# Substitutions in a nanobody against a bacterial UPF0235 protein

A proline ends the target chain, and in the starting model its ring lies against a tryptophan, a threonine and a leucine of the binder. The target is the bacterial UPF0235 protein VITFI_CDS1612, and the site spans this tail, a helix, and several strands with a short loop. The binder is a 123-residue nanobody. Every structure and binding outcome here is computed, and none is measured.

Target sequence: MARITLYCQPGAKQTQLAGLHDGKPKIQLKAPPVDGEANKALIAFLAARCGVAKSAITIEMGAASRIKRVDVNGVTDAELLAALDLPTP

Starting nanobody: EVQLVESGGGLVQPGGSLRLSCAASGFKVTSYWMSWVRQAPGKGLEWIGTIIDEFMTLYNPSLKSLVTISRDNSKNTLYLQMNSLRAEDTATYYCAAYGITNEDGKLKKTLYWGQGTTVTVSS

Predicted structure:
């Protein structure tokens, strides 16, 4: 299981990684800026990128916030970063 | 202006412990991924570890049990704790700040380095 804090920006033209916002991986989401829709888009994006079921992903904190802490079962920390196309050290 | 200054190096006996510091200025240590890297005399760079946030720190697997990376956000300082030091740990130790930006849909990395601090492990 991997845990990471993300900065999520809904209402974007496409779902994509957008670098870091204050040290947090920034994810732009092609979803309305309504928390339920943004959260569904985030979970779908992470599940697809990590190759896990949507049920393996939990928004542990920040469901109503742009800053979200997520848990992804079935991947290591390094695997999560690689799945997000973030440079590994 | 971004600046990274390492300190705490010196001579230490085998089996000893040492804590290195990296004082950052011009940015917050929480706004970048912060790394420690070392270079032994006559060798290439060896990555030690990178702190990403308070829950995610990645370590070189060969060093994982010997080192701990932490930061003190109030002092804007990164730390490297090293234990059970050996002669092969003799090196110059550098801290680095790793930034990632998005330019036209492409992720670009930026890397800032400190000047290094020298650790010698010898009887």
């Amino acid at each position: 299981m991997a845990r990471i804090t993300l900065y999520c920006q809904p209402g974007a033209k496409q779902t994509q990684l957008a670098g870091l916002h204050d040290g947090k991986p920034k994810i732009q989401l092609k979803a309305p800026p309504v928390d339920g829709e943004a959260n569904k888009a985030l979970i779908a994006f992470l599940a697809a990128r990590c190759g896990v079921a949507k049920s393996a992903i939990t928004i542990e904190m920040g469901a109503a916030s742009r800053i979200k802490r997520v848990d992804v079962n079935g991947v290591t920390d390094a695997e999560l970063l690689a799945a997000l196309d973030l440079p590994t050290p | 202006e971004v600046q990274l200054v390492e300190s705490g190096g010196g001579l230490v006996q085998p089996g000893g412990s040492l804590r290195l510091s990296c004082a950052a200025s011009g940015f917050k240590v929480t706004s970048y991924w912060m790394s420690w890297v070392r270079q032994a005399p006559g060798k290439g760079l060896e990555w030690i570890g990178t702190i990403i946030d308070e829950f995610m720190t990645l370590y070189n697997p060969s060093l994982k049990s010997l080192v701990t990376i932490s930061r003190d956000n109030s002092k804007n300082t990164l730390y490297l704790q090293m234990n059970s030091l050996r002669a092969e740990d003799t090196a110059t130790y550098y801290c680095a700040a790793y930034g990632i930006t998005n330019e036209d849909g492409k992720l670009k990395k930026t890397l800032y380095w400190g000047q290094g601090t020298t650790v010698t492990v010898s009887s």

Numbering is sequential along each chain, with no antibody scheme. Substitutions are always in the binder, and each variant is built from and compared with the best design so far.

## I52N and F55N

Q: Is the I52N, F55N variant predicted to be better, worse or tied?

A: Far worse, so the starting design stays. Binder Ile52 rests on target Leu81, and binder Phe55 lies against target Arg3 and Arg69. The variant cannot be placed reliably, but two small amides probably make poor replacements for that nonpolar surface.

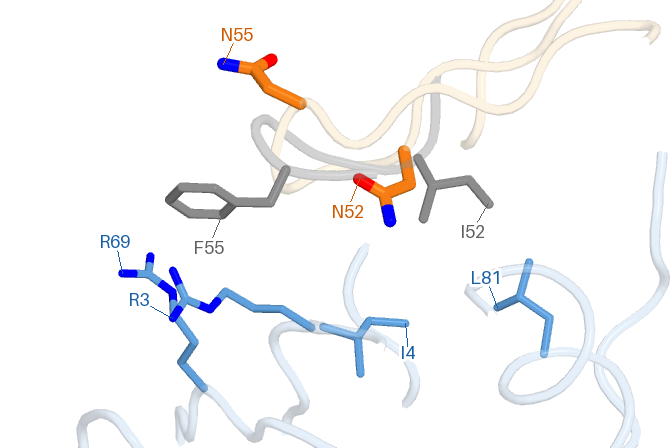
I52N and F55N laid onto the earlier pose, with old side chains gray, new ones orange, and target Arg3, Ile4, Arg69 and Leu81 blue. Only one of the repeated predictions is pictured each time, with dashes for its possible hydrogen bonds; some don't hold up in repeat predictions, and the text doesn't count them.

## F55W and I100S

Q: Should F55W and I100S go into affinity maturation?

A: No; they are predicted to undermine binding. Binder Ile100 covers target Gly19, Leu20 and Pro87 and forms a backbone hydrogen bond with that leucine. Serine could leave this patch uncovered, though the new pose is uncertain and neither substitution is isolated.

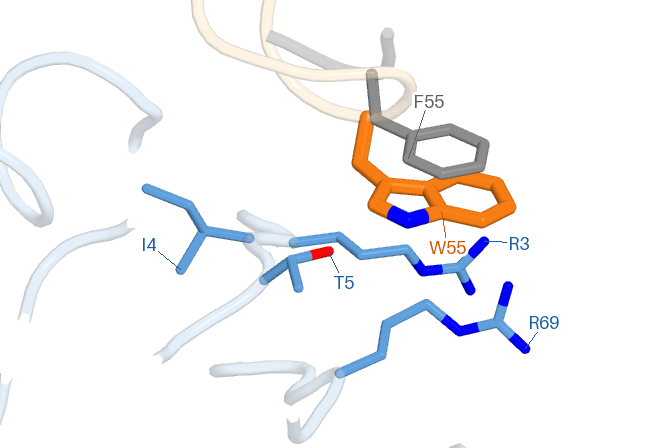
F55W beside target Arg3, Ile4, Thr5 and Arg69.

## T50F, I52S and I100L

Q: Is predicted binding lower or higher after T50F, I52S and I100L?

A: Much lower, and none is kept. Binder Thr50 meets target Pro89, where phenylalanine might crowd the tail, while serine at 52 offers little to target Leu81. Without a dependable pose, both explanations are conjecture.

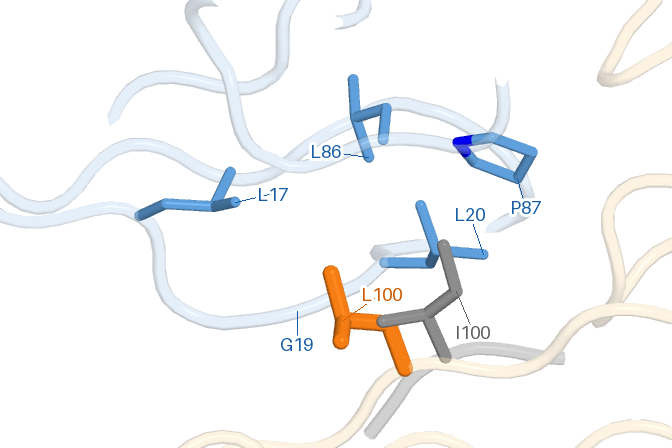
I100L near target Gly19, Leu20, Leu86 and Pro87.

## T101H and N102M

Q: Would you expect T101H and N102M to loosen the binder's hold?

A: No, the modelled hold is about unchanged, and the starting design stays. Either residue at binder position 101 only grazes target Gly19. Methionine at 102 keeps contact with target Ala18 but loses asparagine's hydrogen bond to the target Leu17 backbone, suggesting that bond is dispensable.

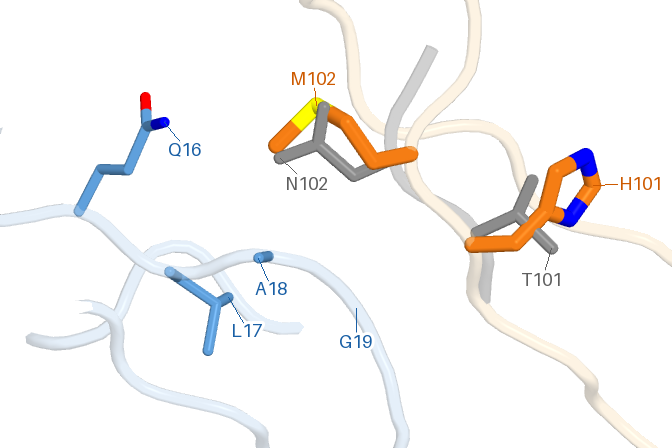
T101H and N102M along target Gln16, Leu17, Ala18 and Gly19.

## F55E and M56N

Q: Do F55E and M56N make the binder stickier?

A: No, far less sticky by prediction, and both are dropped. Binder Met56 nestles among target Ile4, Asp77 and Leu81. Glutamate at 55 might seem suited to the nearby target arginines, but losing two hydrophobic side chains plausibly outweighs any attraction. The new contacts cannot be assigned.

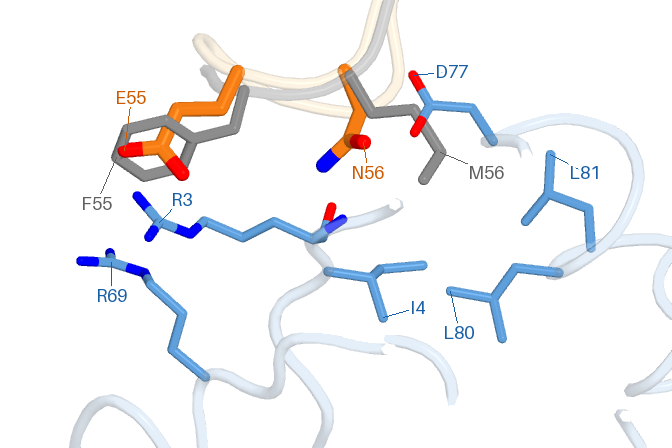
F55E and M56N laid onto the earlier pose, near target Arg3, Ile4, Arg69, Asp77 and Leu81.

## F55W and Y98L

Q: Does the F55W, Y98L variant gain or lose affinity?

A: Neither; computed affinity is about the same, so the starting design stays. Tryptophan still lies against target Arg3 and Arg69, and leucine still meets target Pro87. Binder Trp33 gains contact with that proline, while binder Thr50 and Leu58 lose target Pro89 and Leu81 respectively. These changes may offset one another.

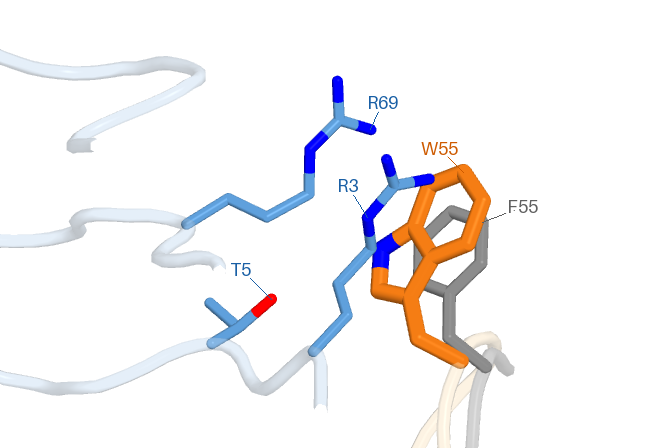
F55W with target Arg3, Thr5 and Arg69.

## Y98L and N102L

Q: Which tag fits the prediction for Y98L with N102L: better, worse or tie?

A: Better, and this becomes the best design so far. Binder Leu98 keeps contact with target Pro87. Binder Leu102 gives up the hydrogen bond to target Leu17 but stays on target Ala18, whose methyl group may prefer a nonpolar partner. The previous variant also carries Y98L, but alongside F55W, so neither leucine earns sole credit.

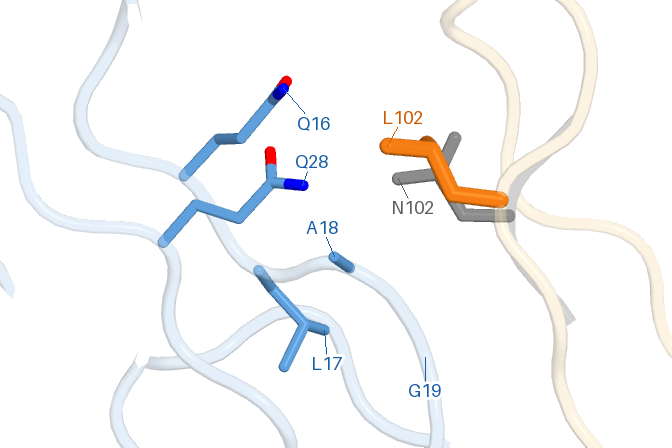
N102L near target Gln16, Leu17, Ala18 and Gln28.

## T30R and F55Q

Q: Do T30R and F55Q belong in affinity maturation?

A: No; they weaken predicted binding. Binder position 30 goes from a marginal contact to a salt bridge with target Asp22. Glutamine at 55, however, leaves target Arg3 and only skims Thr5 and Arg69, and binder Asp53 loses its hydrogen bond to the target Thr5 backbone. The salt bridge apparently cannot repay these losses.

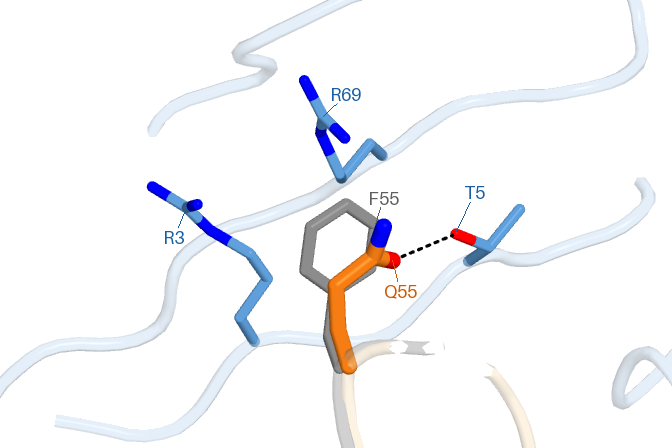
F55Q beside target Arg3, Thr5 and Arg69.

## I52V and G99N

Q: Is modelled binding lower or higher after I52V and G99N?

A: Higher, and both are carried forward. The shorter valine has only faint contact with target Ile4, Gly23 and Leu81, while asparagine brushes target Leu20 where glycine has no lasting partner. These contacts do not explain the gain; replacing glycine might steady the binder's CDR3 loop.

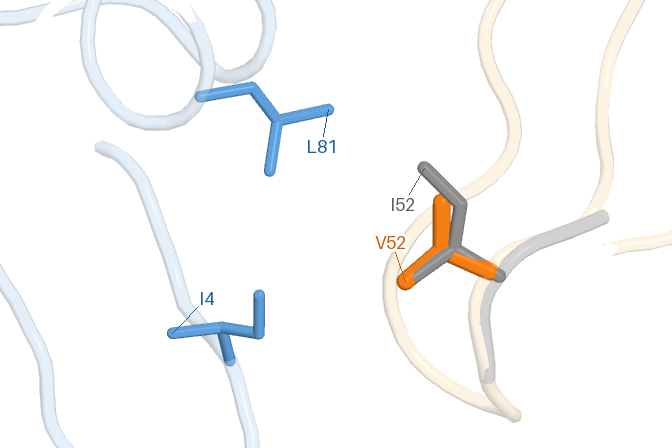
I52V next to target Ile4 and Leu81.

## S31Y, D53H and F55Q

Q: Would you expect S31Y, D53H and F55Q to loosen the hold?

A: Yes, the predicted hold loosens, and none is kept. Tyrosine lies against target His21 and Asp22 without serine's hydrogen bonds to Asp22 and Gly23. Histidine trades the bond to target Thr5 for contact with Ile4 and Pro25, and glutamine leaves both target arginines. The pose shifts, parting binder Trp33 from target Leu81, so the damage may be widely shared.

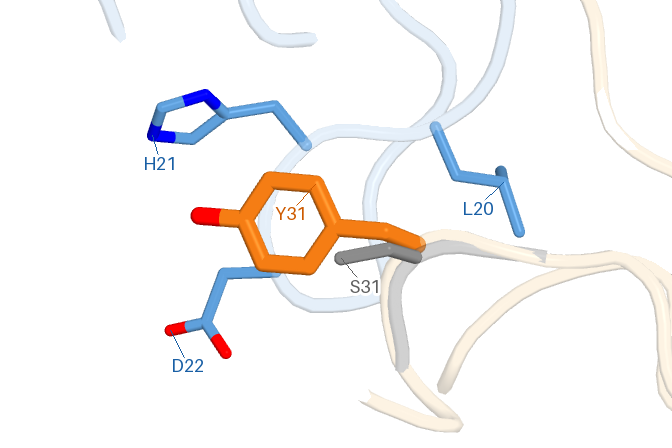
S31Y near target Leu20, His21 and Asp22, with the old binder laid onto the new pose.

## F55W, N99G and L102N

Q: Is the binder stickier with F55W, N99G and L102N?

A: No, it is predicted to be much less sticky, and the variant is set aside. Tryptophan keeps both target arginines, asparagine keeps target Ala18, and glycine loses only a light touch on target Leu20. The contacts hardly explain so large a fall, but two substitutions reverse parts of earlier gains, which points tentatively to CDR3.

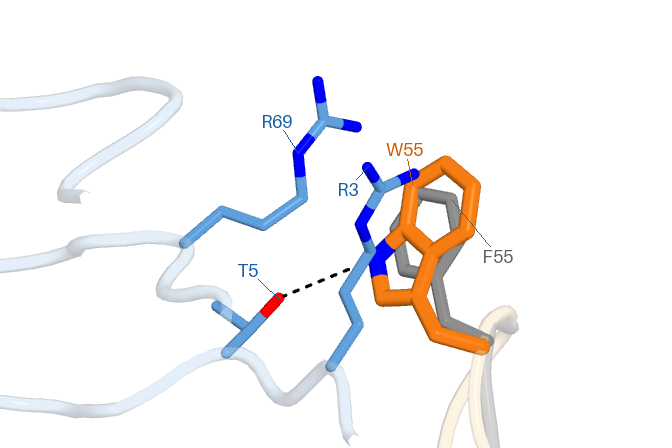
F55W facing target Arg3, Thr5 and Arg69.

## D53L and M56R

Q: Does the D53L, M56R variant gain or lose affinity?

A: It loses predicted affinity and is dropped. Leucine exchanges the hydrogen bond to target Thr5 for contact with Ile4. Arginine forms a salt bridge with target Asp77 but abandons methionine's contacts with Ile4 and Leu81, and binder Trp33 also loses that leucine. Covering this nonpolar patch may matter more than pairing the charge beside it.

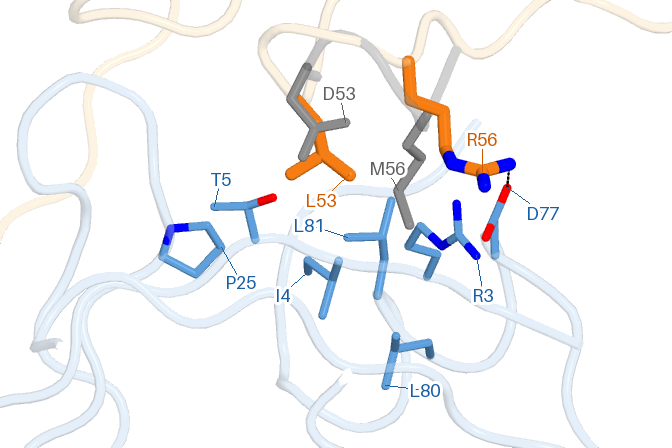
D53L and M56R among target Ile4, Thr5, Asp77 and Leu81.

## F55Y and M56Y

Q: Better, worse or tie: what is predicted for F55Y with M56Y?

A: Far worse, so neither is kept. Binder Tyr55 scarcely reaches target Arg69, and binder Tyr56 hydrogen-bonds to target Asp77 while leaving Ile4 and Leu81. Binder Ser31 and Asp53 lose hydrogen bonds too. The larger, hydroxyl-tipped side chains may fit poorly enough to disturb the surrounding interface.

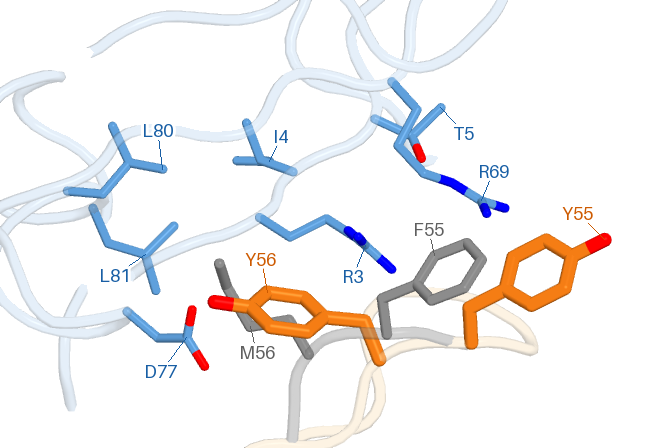
F55Y and M56Y with target Arg3, Ile4, Arg69, Asp77 and Leu81.

## I100L, L102E and K109P

Q: Should I100L, L102E and K109P go into affinity maturation?

A: Optional; predicted binding seems unaffected, and they are not carried forward. Leucine reproduces isoleucine's contacts, including the backbone bond with target Leu20. Glutamate still rests on target Ala18, perhaps through its methylene groups, while proline gives up lysine's contact with target Pro87 at no evident net cost.

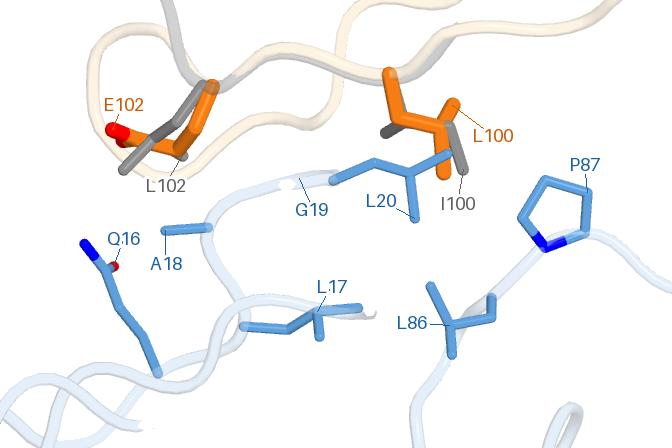
I100L and L102E beside target Ala18, Gly19, Leu20 and Pro87.

## S31N, V52L and I100Y

Q: Is computed binding lower or higher after S31N, V52L and I100Y?

A: Higher, making this the best design so far. Binder Tyr100 keeps the contacts with target Gly19 and Leu20, reaches Leu86 and hydrogen-bonds to the Pro87 backbone. Binder Asn31 loses serine's hydrogen bonds, and binder Leu52 remains marginal. Meanwhile binder Trp33 and Ser35 gain target Thr88 and Pro89 respectively, and binder Phe55 leaves target Arg3. A tyrosine bridging strand and tail is a plausible cause, although it is not tested alone.

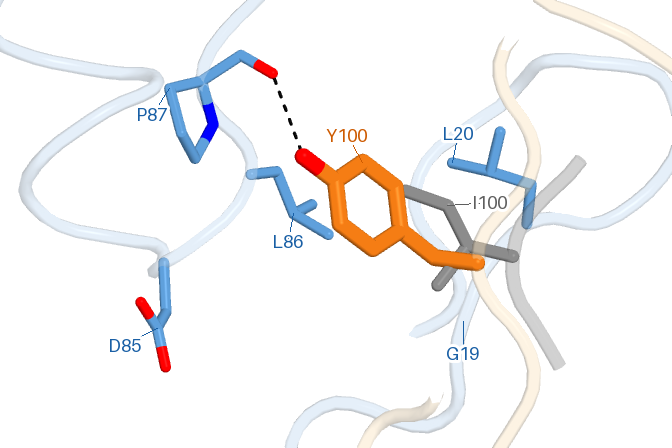
I100Y near target Gly19, Leu20, Leu86 and Pro87.

## N99F and Y100L

Q: Would you expect N99F and Y100L to loosen the hold?

A: Yes, the modelled hold loosens greatly, and both are dropped. Leucine cannot supply tyrosine's side-chain hydrogen bond to target Pro87, and phenylalanine adds bulk where asparagine just grazes target Leu20. Either could matter, but no trustworthy pose shows which.

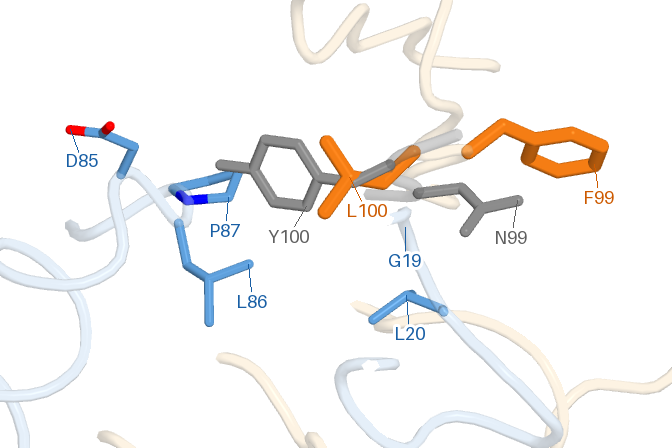
N99F and Y100L with target Gly19, Leu20, Leu86 and Pro87.

## L52M, F55K and N99R

Q: Do L52M, F55K and N99R make the binder stickier?

A: No, far less sticky in the prediction, and none is kept. Methionine gains contact with target Ile4 and Pro25, but lysine and arginine find no lasting partners. In the best design so far, binder Phe55 lies on target Thr5 and Lys24. A lysine in its place may repel target Lys24, whose salt bridge with binder Glu54 also disappears.

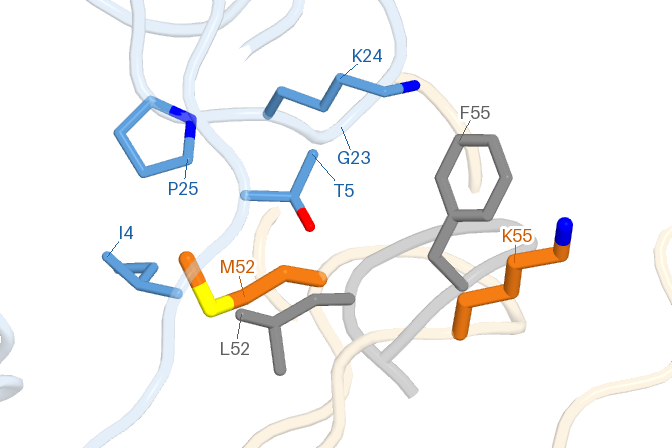
L52M and F55K near target Ile4, Thr5, Lys24 and Pro25.

## Y100S and L107P

Q: Does the Y100S, L107P variant gain or lose affinity?

A: It loses a great deal of predicted affinity and is set aside. Serine is probably too short to span target Leu20 and Leu86 as tyrosine does. Proline replaces a leucine that covers target Leu17 and Ala18, and it may distort CDR3. The variant's pose is too uncertain to confirm either idea.

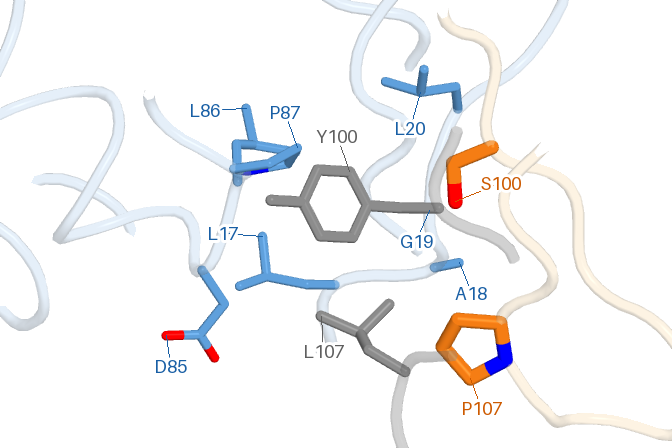
Y100S and L107P beside target Leu17, Ala18, Leu20 and Leu86.

## L52I and L107P

Q: Is the prediction for L52I with L107P better, worse or a tie?

A: Far worse, so neither is kept. Isoleucine regains target Leu81, but proline loses target Leu17 and Ala18, and binder Trp33 and Ser35 let go of target Thr88 and Pro89. Both variants with L107P fall sharply, which casts suspicion on the proline without isolating it.

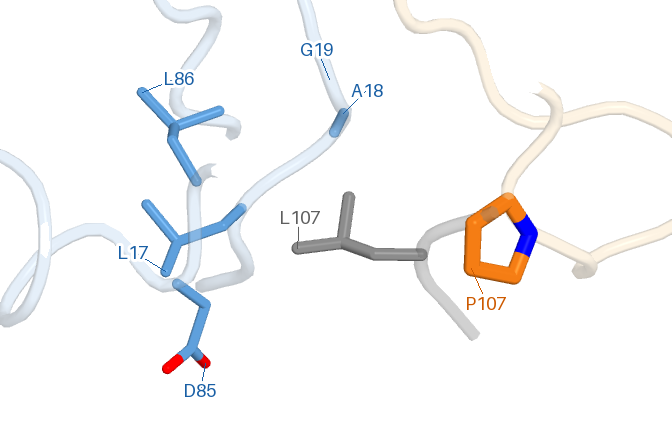
L107P near target Leu17, Ala18, Gly19 and Leu86.

## The resulting design

The best design overall carries S31N, I52L, Y98L, G99N, I100Y and N102L relative to the start. It is predicted to bind far better, with a confidently modelled interface.

Final sequence: EVQLVESGGGLVQPGGSLRLSCAASGFKVTNYWMSWVRQAPGKGLEWIGTILDEFMTLYNPSLKSLVTISRDNSKNTLYLQMNSLRAEDTATYYCAALNYTLEDGKLKKTLYWGQGTTVTVSS

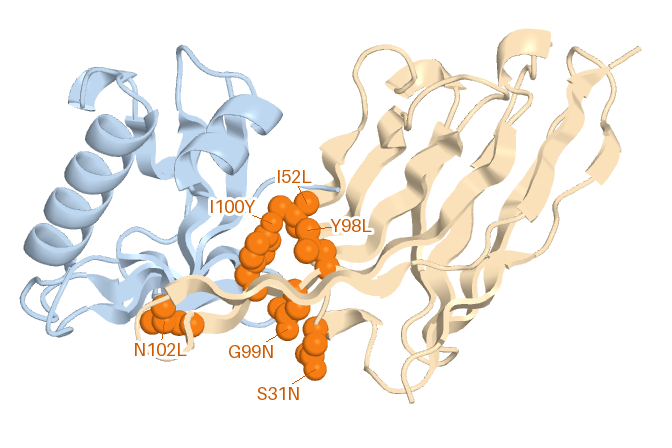
The whole final complex, with the target pale blue, the binder pale orange and the side chains that differ from the start as orange spheres.

## What this target wants from a binder

The predictions favor broad nonpolar coverage, supported by hydrogen bonds to the target's backbone. Binder Trp33, never substituted, sits among target Leu20, Pro25, Leu81, Leu86 and Thr88 and bonds to Gly23. Tyrosine at binder position 100 links the target's strand to its tail. Binder leucines complete the coverage, with 98 on target Thr88 and Pro89, 102 on Ala18, and 107 on Leu17 and Ala18. Position 102 appears fairly tolerant, and asparagine at 99 accompanies the stronger predictions despite little contact.

In the binder's CDR2, the predictions favor phenylalanine at 55 and methionine at 56 against the target's first strand, with the acidic residues at 53 and 54 pairing with target Lys24.

Because substitutions come in groups, the cautions are inferences. The predictions disfavor polar or charged residues at binder positions 55 and 56, small polar ones at 52 and 100, and proline at 107. They also disfavor giving up nonpolar contact to gain a salt bridge.